# Antibody Fv variants against tick Protein C10

Target, Protein C10 from Ixodoidea: MSASICFKENFNSEKAKGALEDILAAFEHPENYARVQNAKDVAGNDMLKHMQVVFPLLTQIKMEVIENYGFTPDGEGVLQFAQLIRQLEREHPDVARLNAELRAQFIPPMVPPSLPDH

Starting Fv, with heavy chain (HC) and light chain (LC) each numbered sequentially: VH: QVQLVESGGGVVRPGRSLRLSCAASGFTFSGYEMNWVRQAPGKGLEWVAYIDHPLGEKYYRDSVKGRFTISRDDSKNTLYLQMNSLRTEDTAVYYCARDDEIDDEEDDLVPVLLVWGLGTTVTVSS VL: DIVMTQSPLSLSVTPGEPASISCRSSQSVFPFDPDSSLDWYLQKPGHSPQLLIYLISKRFSGVPDRFSGSGSGTEYTLKISRVEAEDVGVYYCMQRFLVFVTFGQGTKLEIK

All structures and binding effects here were computed and would need experiments to confirm them.

## Trial 1: HC Pro54Ile

The predicted affinity conferred by HC Pro54Ile exceeded that of the starting design, the first reference. The start had no reliable pose, whereas Ile54 in CDR-H2 lay against target Ala96 and Arg97. A branched aliphatic group plausibly suited the alanine methyl and arginine stem on this helix. The variant became the reference.

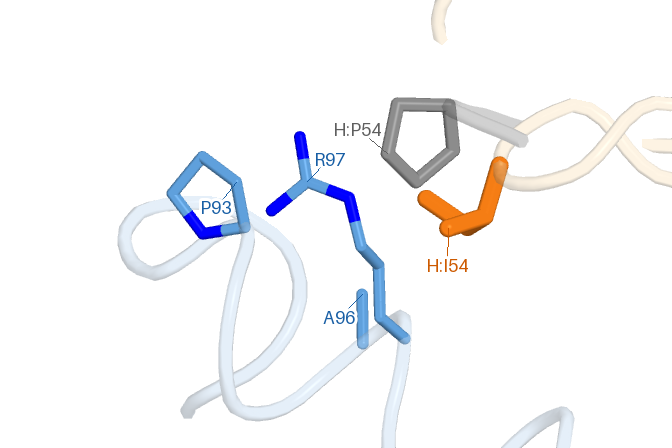
HC Pro54Ile near target Pro93, Ala96 and Arg97, with the old side chain gray, the new one orange and target residues blue. In every panel, a dashed line is a polar contact in that particular model; the text goes by what most predictions agree on, which may be fewer bonds.

## Trial 2: HC Leu55Tyr

In the calculations, HC Leu55Tyr appeared to compromise binding. Leu55 in CDR-H2 had rested on target Arg97 and Ala100, but with tyrosine the Fv could not be placed reliably. The ring may have been too bulky for that helix face. Leucine stayed.

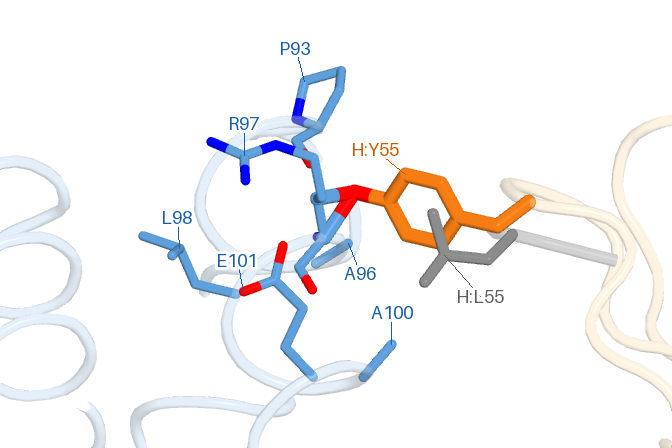
HC Leu55Tyr near target Ala96, Arg97, Ala100 and Glu101.

## Trial 3: LC Phe100Tyr

The LC Phe100Tyr variant was about level with the reference in modelled binding. Either ring in CDR-L3 contacted target Met47 and Ile107, suggesting that the hydroxyl added little. A backbone hydrogen bond from HC Leu109 to target Arg86 disappeared without evident cost. The change was not kept.

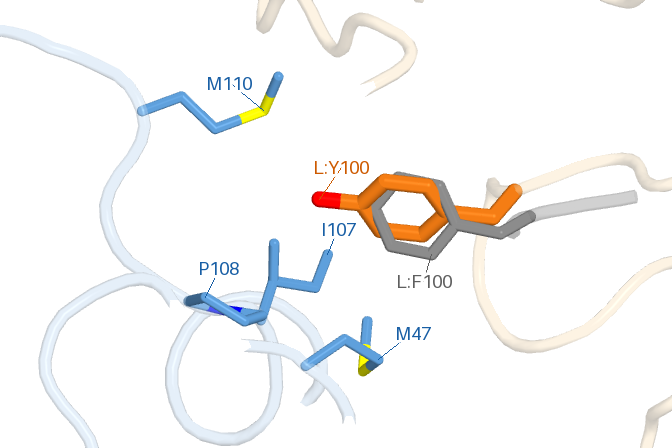
LC Phe100Tyr with target Met47, Ile107, Pro108 and Met110.

## Trial 4: LC Phe30Ala

For LC Phe30Ala, the computed binding verdict was neutral. Phe30 in CDR-L1 had leaned on target Met51, while alanine made no consistent contact. The ring apparently gave little net benefit in this pose. The reference was unchanged.

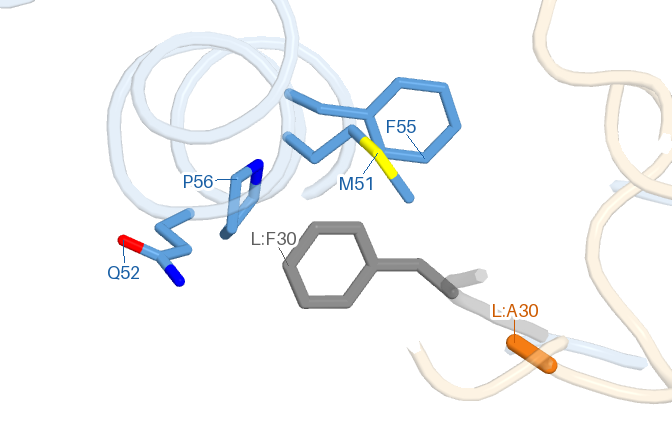
LC Phe30Ala with target Met51, Gln52, Phe55 and Pro56.

## Trial 5: LC Asp33Asn

Modelling of LC Asp33Asn showed essentially unaltered binding. Asp33 in CDR-L1 had grazed target Phe55, and asparagine settled more fully against it. A neutral amide is easier to place beside a ring than a carboxylate, but no advantage emerged, and aspartate remained.

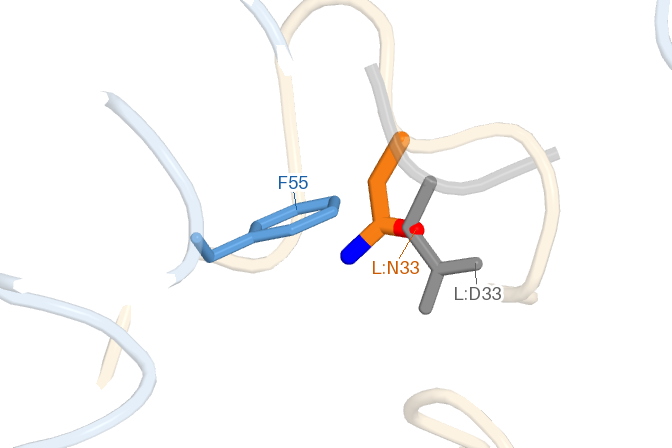
LC Asp33Asn beside target Phe55.

## Trial 6: LC Phe97Ser

For the LC Phe97Ser variant, predicted affinity fell relative to the reference. Phe97 in CDR-L3 had covered target Met47, Met51 and Phe55, and serine left no dependable pose. A small polar group probably could not fill this hydrophobic patch. The change was dropped.

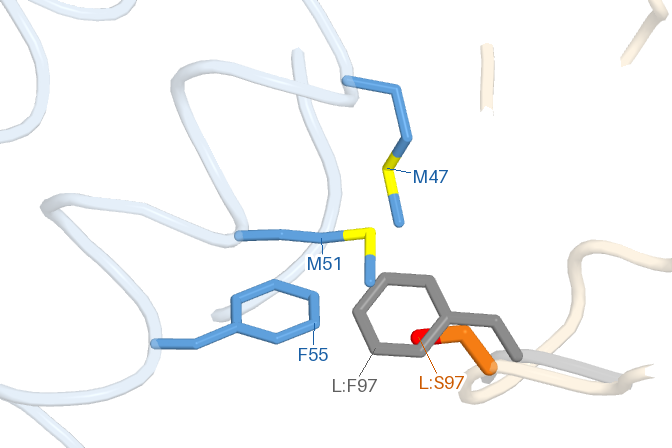
LC Phe97Ser with target Met47, Met51 and Phe55.

## Trial 7: LC Pro34Glu

The affinity computed for LC Pro34Glu trailed that of the reference. Pro34 in CDR-L1 had contacted target Leu79 and Ala82. Glutamate kept Ala82, lost Leu79 and formed a salt bridge with target Lys62, while HC Lys65 gained a hydrogen bond to the backbone of target Asn45. These polar gains seemingly did not repay the loss of proline's nonpolar fit or rigidity. Proline stayed.

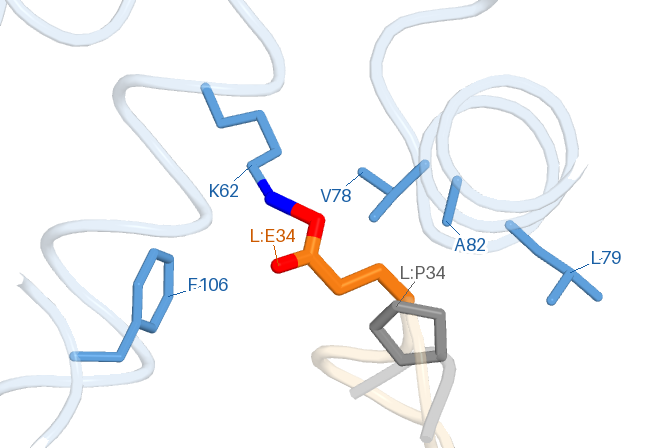
LC Pro34Glu with target Lys62, Val78, Leu79 and Ala82.

## Trial 8: HC Ile54Val

By prediction, HC Ile54Val appeared neutral. Valine preserved the contacts with target Ala96 and Arg97, so either branched side chain seemed sufficient. New packing of LC Phe30 against target Thr59, and of LC Phe32 against target Met63 and Val78, brought no clear gain. Isoleucine was retained.

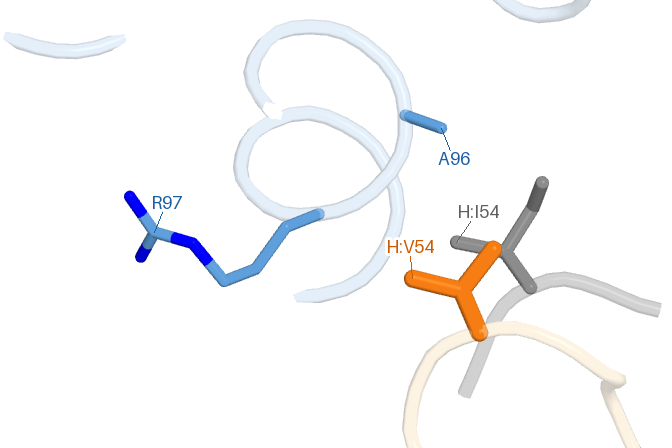
HC Ile54Val with target Ala96 and Arg97.

## Trial 9: HC Asp108Gly

The HC Asp108Gly variant was a stronger predicted binder than the reference. Asp108 in CDR-H3 had only brushed target Gln83, and glycine was similarly marginal near target Arg86, Gln87 and Arg90. However, the pose moved. HC Asp107 gained a backbone hydrogen bond and a salt bridge with target Arg86, and LC Asp33 paired with target Arg103, while CDR-H2 lost contacts with target Ala96, Arg97 and Ala100. Glycine's flexibility may have permitted this arrangement. The variant became the reference.

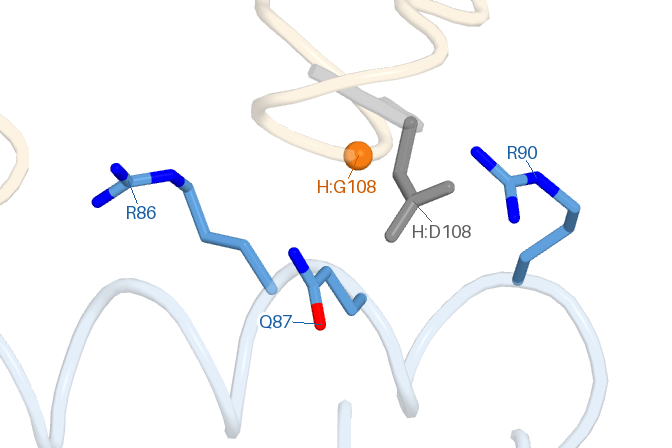
HC Asp108Gly near target Arg86, Gln87 and Arg90, with the old binder overlaid on the new pose.

## Trial 10: LC Gln27Gly

For LC Gln27Gly, the modelled binding verdict was strongly unfavorable. Gln27 in CDR-L1 had lain against target Met51, whereas glycine only skimmed target Leu48 and Met51. The Fv shifted, regaining some CDR-H2 packing and pairing HC Glu101 instead of HC Asp103 with target Arg90, but losing the bonds from HC Asp107 to target Arg86. Glutamine may have supplied both packing and loop restraint, and it stayed.

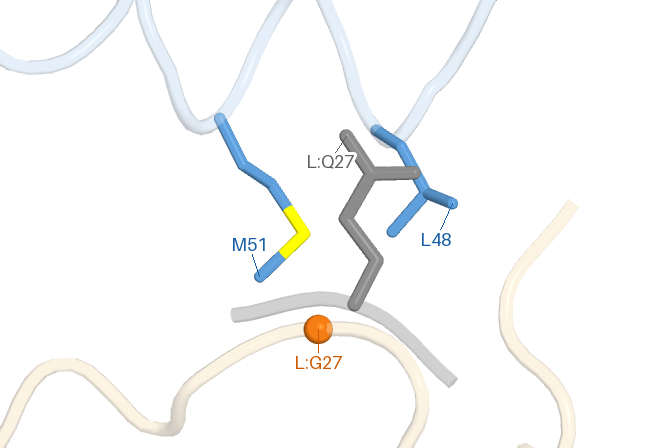
LC Gln27Gly near target Leu48 and Met51, with the old binder overlaid on the new pose.

## Trial 11: HC Asp103Tyr

Modelling of HC Asp103Tyr showed severely impaired binding. Asp103 in CDR-H3 had packed and formed a salt bridge with target Arg90, while tyrosine found no steady partner. In the altered pose HC Glu101 took over that bridge, but the one between HC Asp107 and target Arg86 was lost. Removing a negative charge probably unsettled this arginine-facing loop. The change was dropped.

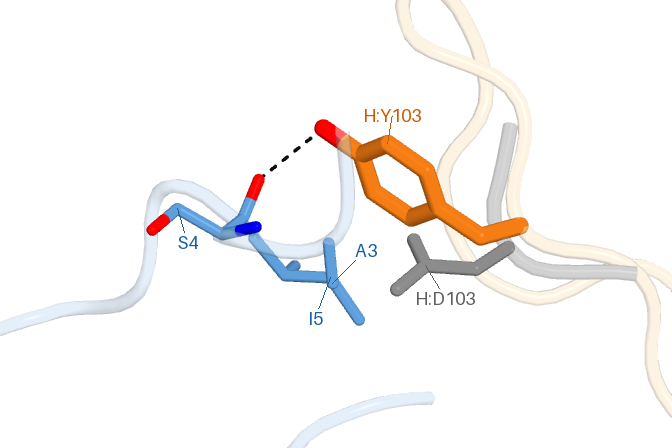
HC Asp103Tyr and target Ala3, Ser4 and Ile5, with the old binder overlaid on the new pose.

## Trial 12: LC Phe32Trp

With LC Phe32Trp, expected affinity fell below the reference. Phe32 in CDR-L1 had contacted target Phe55 and Pro56, but tryptophan met target Gly75 instead. The pose moved, restoring HC Ile54 packing while breaking the bonds from HC Asp107 to target Arg86. The larger indole perhaps did not fit beside target Phe55. Phenylalanine remained.

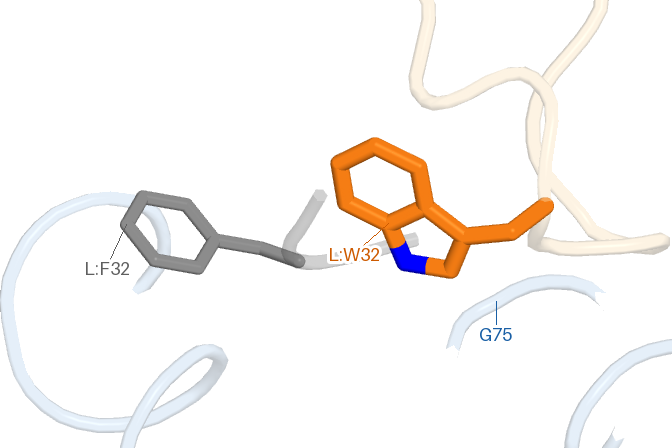
LC Phe32Trp near target Gly75, with the old binder overlaid on the new pose.

## Trial 13: LC Pro34Trp

The predicted affinity conferred by LC Pro34Trp trailed the reference by a wide margin. Proline had nestled against target Val78, Leu79 and Ala82, and tryptophan gave no trustworthy pose. Together with the glutamate result, this suggested a need for a compact residue that holds the loop's shape. The reference stood.

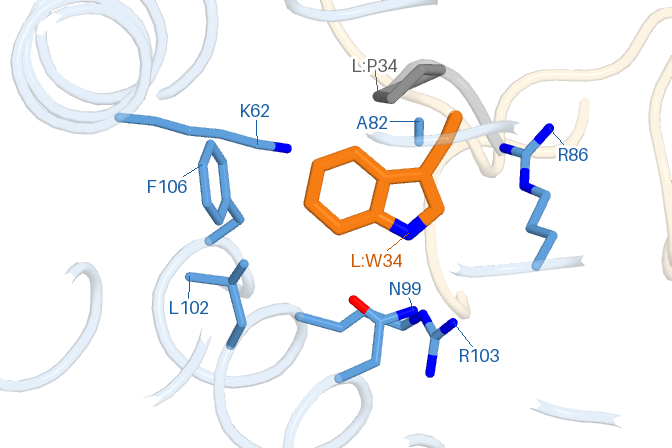
LC Pro34Trp with target Lys62, Ala82, Arg86, Arg103 and Phe106.

## Trial 14: LC Phe30Asn

In the calculations, LC Phe30Asn appeared to boost binding greatly. Phe30 had by now been lying on target Gly75 and Leu79. In the shifted pose, asparagine contacted target Phe55, and HC Ile54 engaged target Ala96, Arg97 and Ala100, although HC Asp103 and Asp107 lost their salt bridges.

Alanine had been neutral here in an earlier background, so ring removal alone was not a sure explanation. The amide or the newer background may have let CDR-L1 seat better. The variant became the reference.

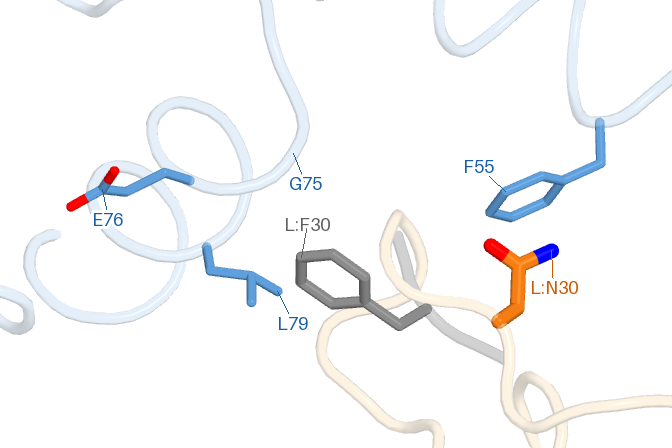
LC Phe30Asn with target Phe55, Gly75, Glu76 and Leu79.

## Trial 15: LC Phe32Ser

The LC Phe32Ser variant was a much weaker binder than the reference in the model. Phe32 had spanned target Phe55, Thr59, Met63, Asp74 and Gly75, while serine hardly reached target Gly75 and Leu79. LC Asn30 also left target Phe55, and backbone hydrogen bonds to target Gln83 and Arg86 were lost. Given the tryptophan result, phenylalanine seemed the best-fitting size tried, and it stayed.

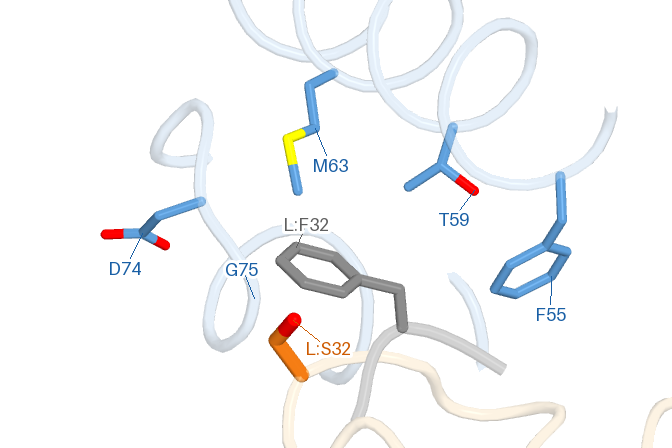
LC Phe32Ser with target Phe55, Thr59, Met63, Asp74 and Gly75.

## Trial 16: HC Asp107Thr

For HC Asp107Thr, the computed binding verdict was strongly unfavorable. Both CDR-H3 residues made a backbone hydrogen bond to target Gln83, so the local contacts did not explain the result. Elsewhere HC Glu101 paired with target Arg86, while LC Asn30 and Phe32 came off target Phe55, hinting at an indirect effect. Aspartate was retained.

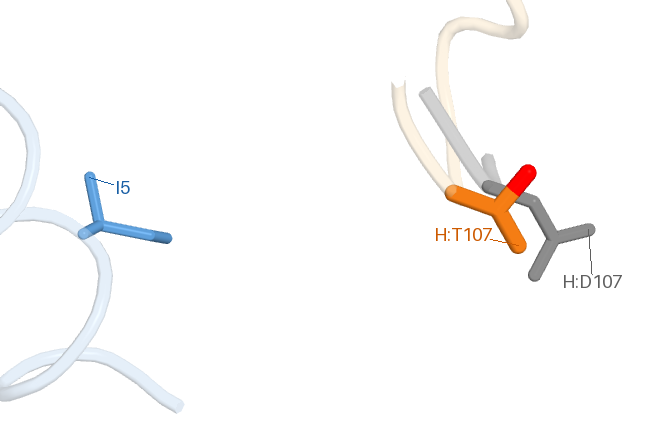
HC Asp107Thr with target Ile5.

## Trial 17: LC Asp35Tyr

Modelling of LC Asp35Tyr showed impaired binding. Asp35 in CDR-L1 had formed salt bridges with target Arg86 and Arg103, which tyrosine merely lay against. HC Glu101 gained a bridge to target Arg86, but CDR-L1 lost packing on target Phe55 and Val78. The arginines apparently favored a carboxylate over a ring. The change was dropped.

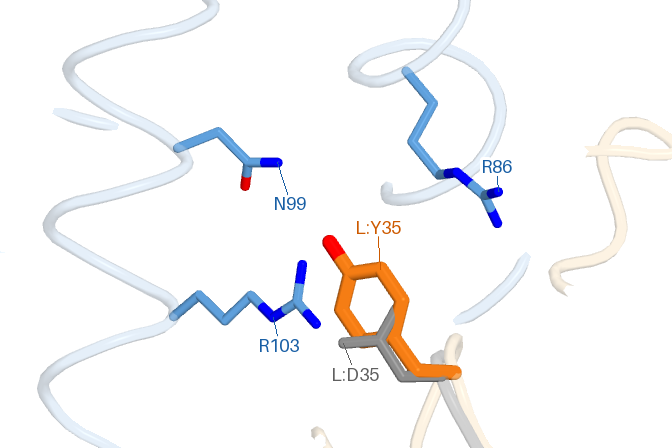
LC Asp35Tyr with target Arg86, Asn99 and Arg103.

## Final design

The best design carried HC Pro54Ile/Asp108Gly and LC Phe30Asn. It had a confidently modelled interface and far stronger predicted binding than the start.

Final Fv: VH: QVQLVESGGGVVRPGRSLRLSCAASGFTFSGYEMNWVRQAPGKGLEWVAYIDHILGEKYYRDSVKGRFTISRDDSKNTLYLQMNSLRTEDTAVYYCARDDEIDDEEDGLVPVLLVWGLGTTVTVSS VL: DIVMTQSPLSLSVTPGEPASISCRSSQSVNPFDPDSSLDWYLQKPGHSPQLLIYLISKRFSGVPDRFSGSGSGTEYTLKISRVEAEDVGVYYCMQRFLVFVTFGQGTKLEIK

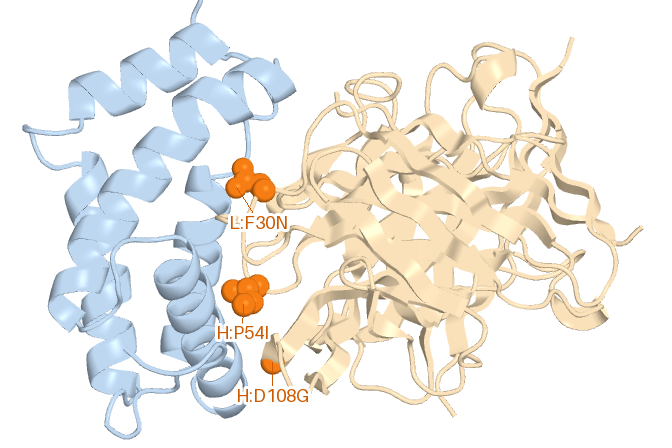
The final complex, with the target pale blue, the binder pale orange and side chains that differ from the start as orange spheres.

## What the target wants from a binder

The predictions favored hydrophobic cover around target Met47, Met51, Phe55 and Ile107, from phenylalanine at LC 32 and 97 and either phenylalanine or tyrosine at LC 100. Alongside these, they favored glutamine at LC 27, asparagine at LC 30 and a compact proline at LC 34. The target helix bearing Ala96, Arg97 and Ala100 suited aliphatic groups: isoleucine or valine at HC 54, and leucine at HC 55.

The target's arginines suited acidic partners, with LC Asp35 bridging Arg86 and Arg103, and HC Glu101 meeting Arg90. CDR-H3 did best with glycine at HC 108 and aspartate at HC 103 and 107, although neither aspartate kept a salt bridge in the final pose.

The predictions argued against larger rings at HC 55, LC 32 and LC 34, glutamate at LC 34, glycine at LC 27, serine in place of the central phenylalanines, and loss of the aspartates at LC 35, HC 103 or HC 107.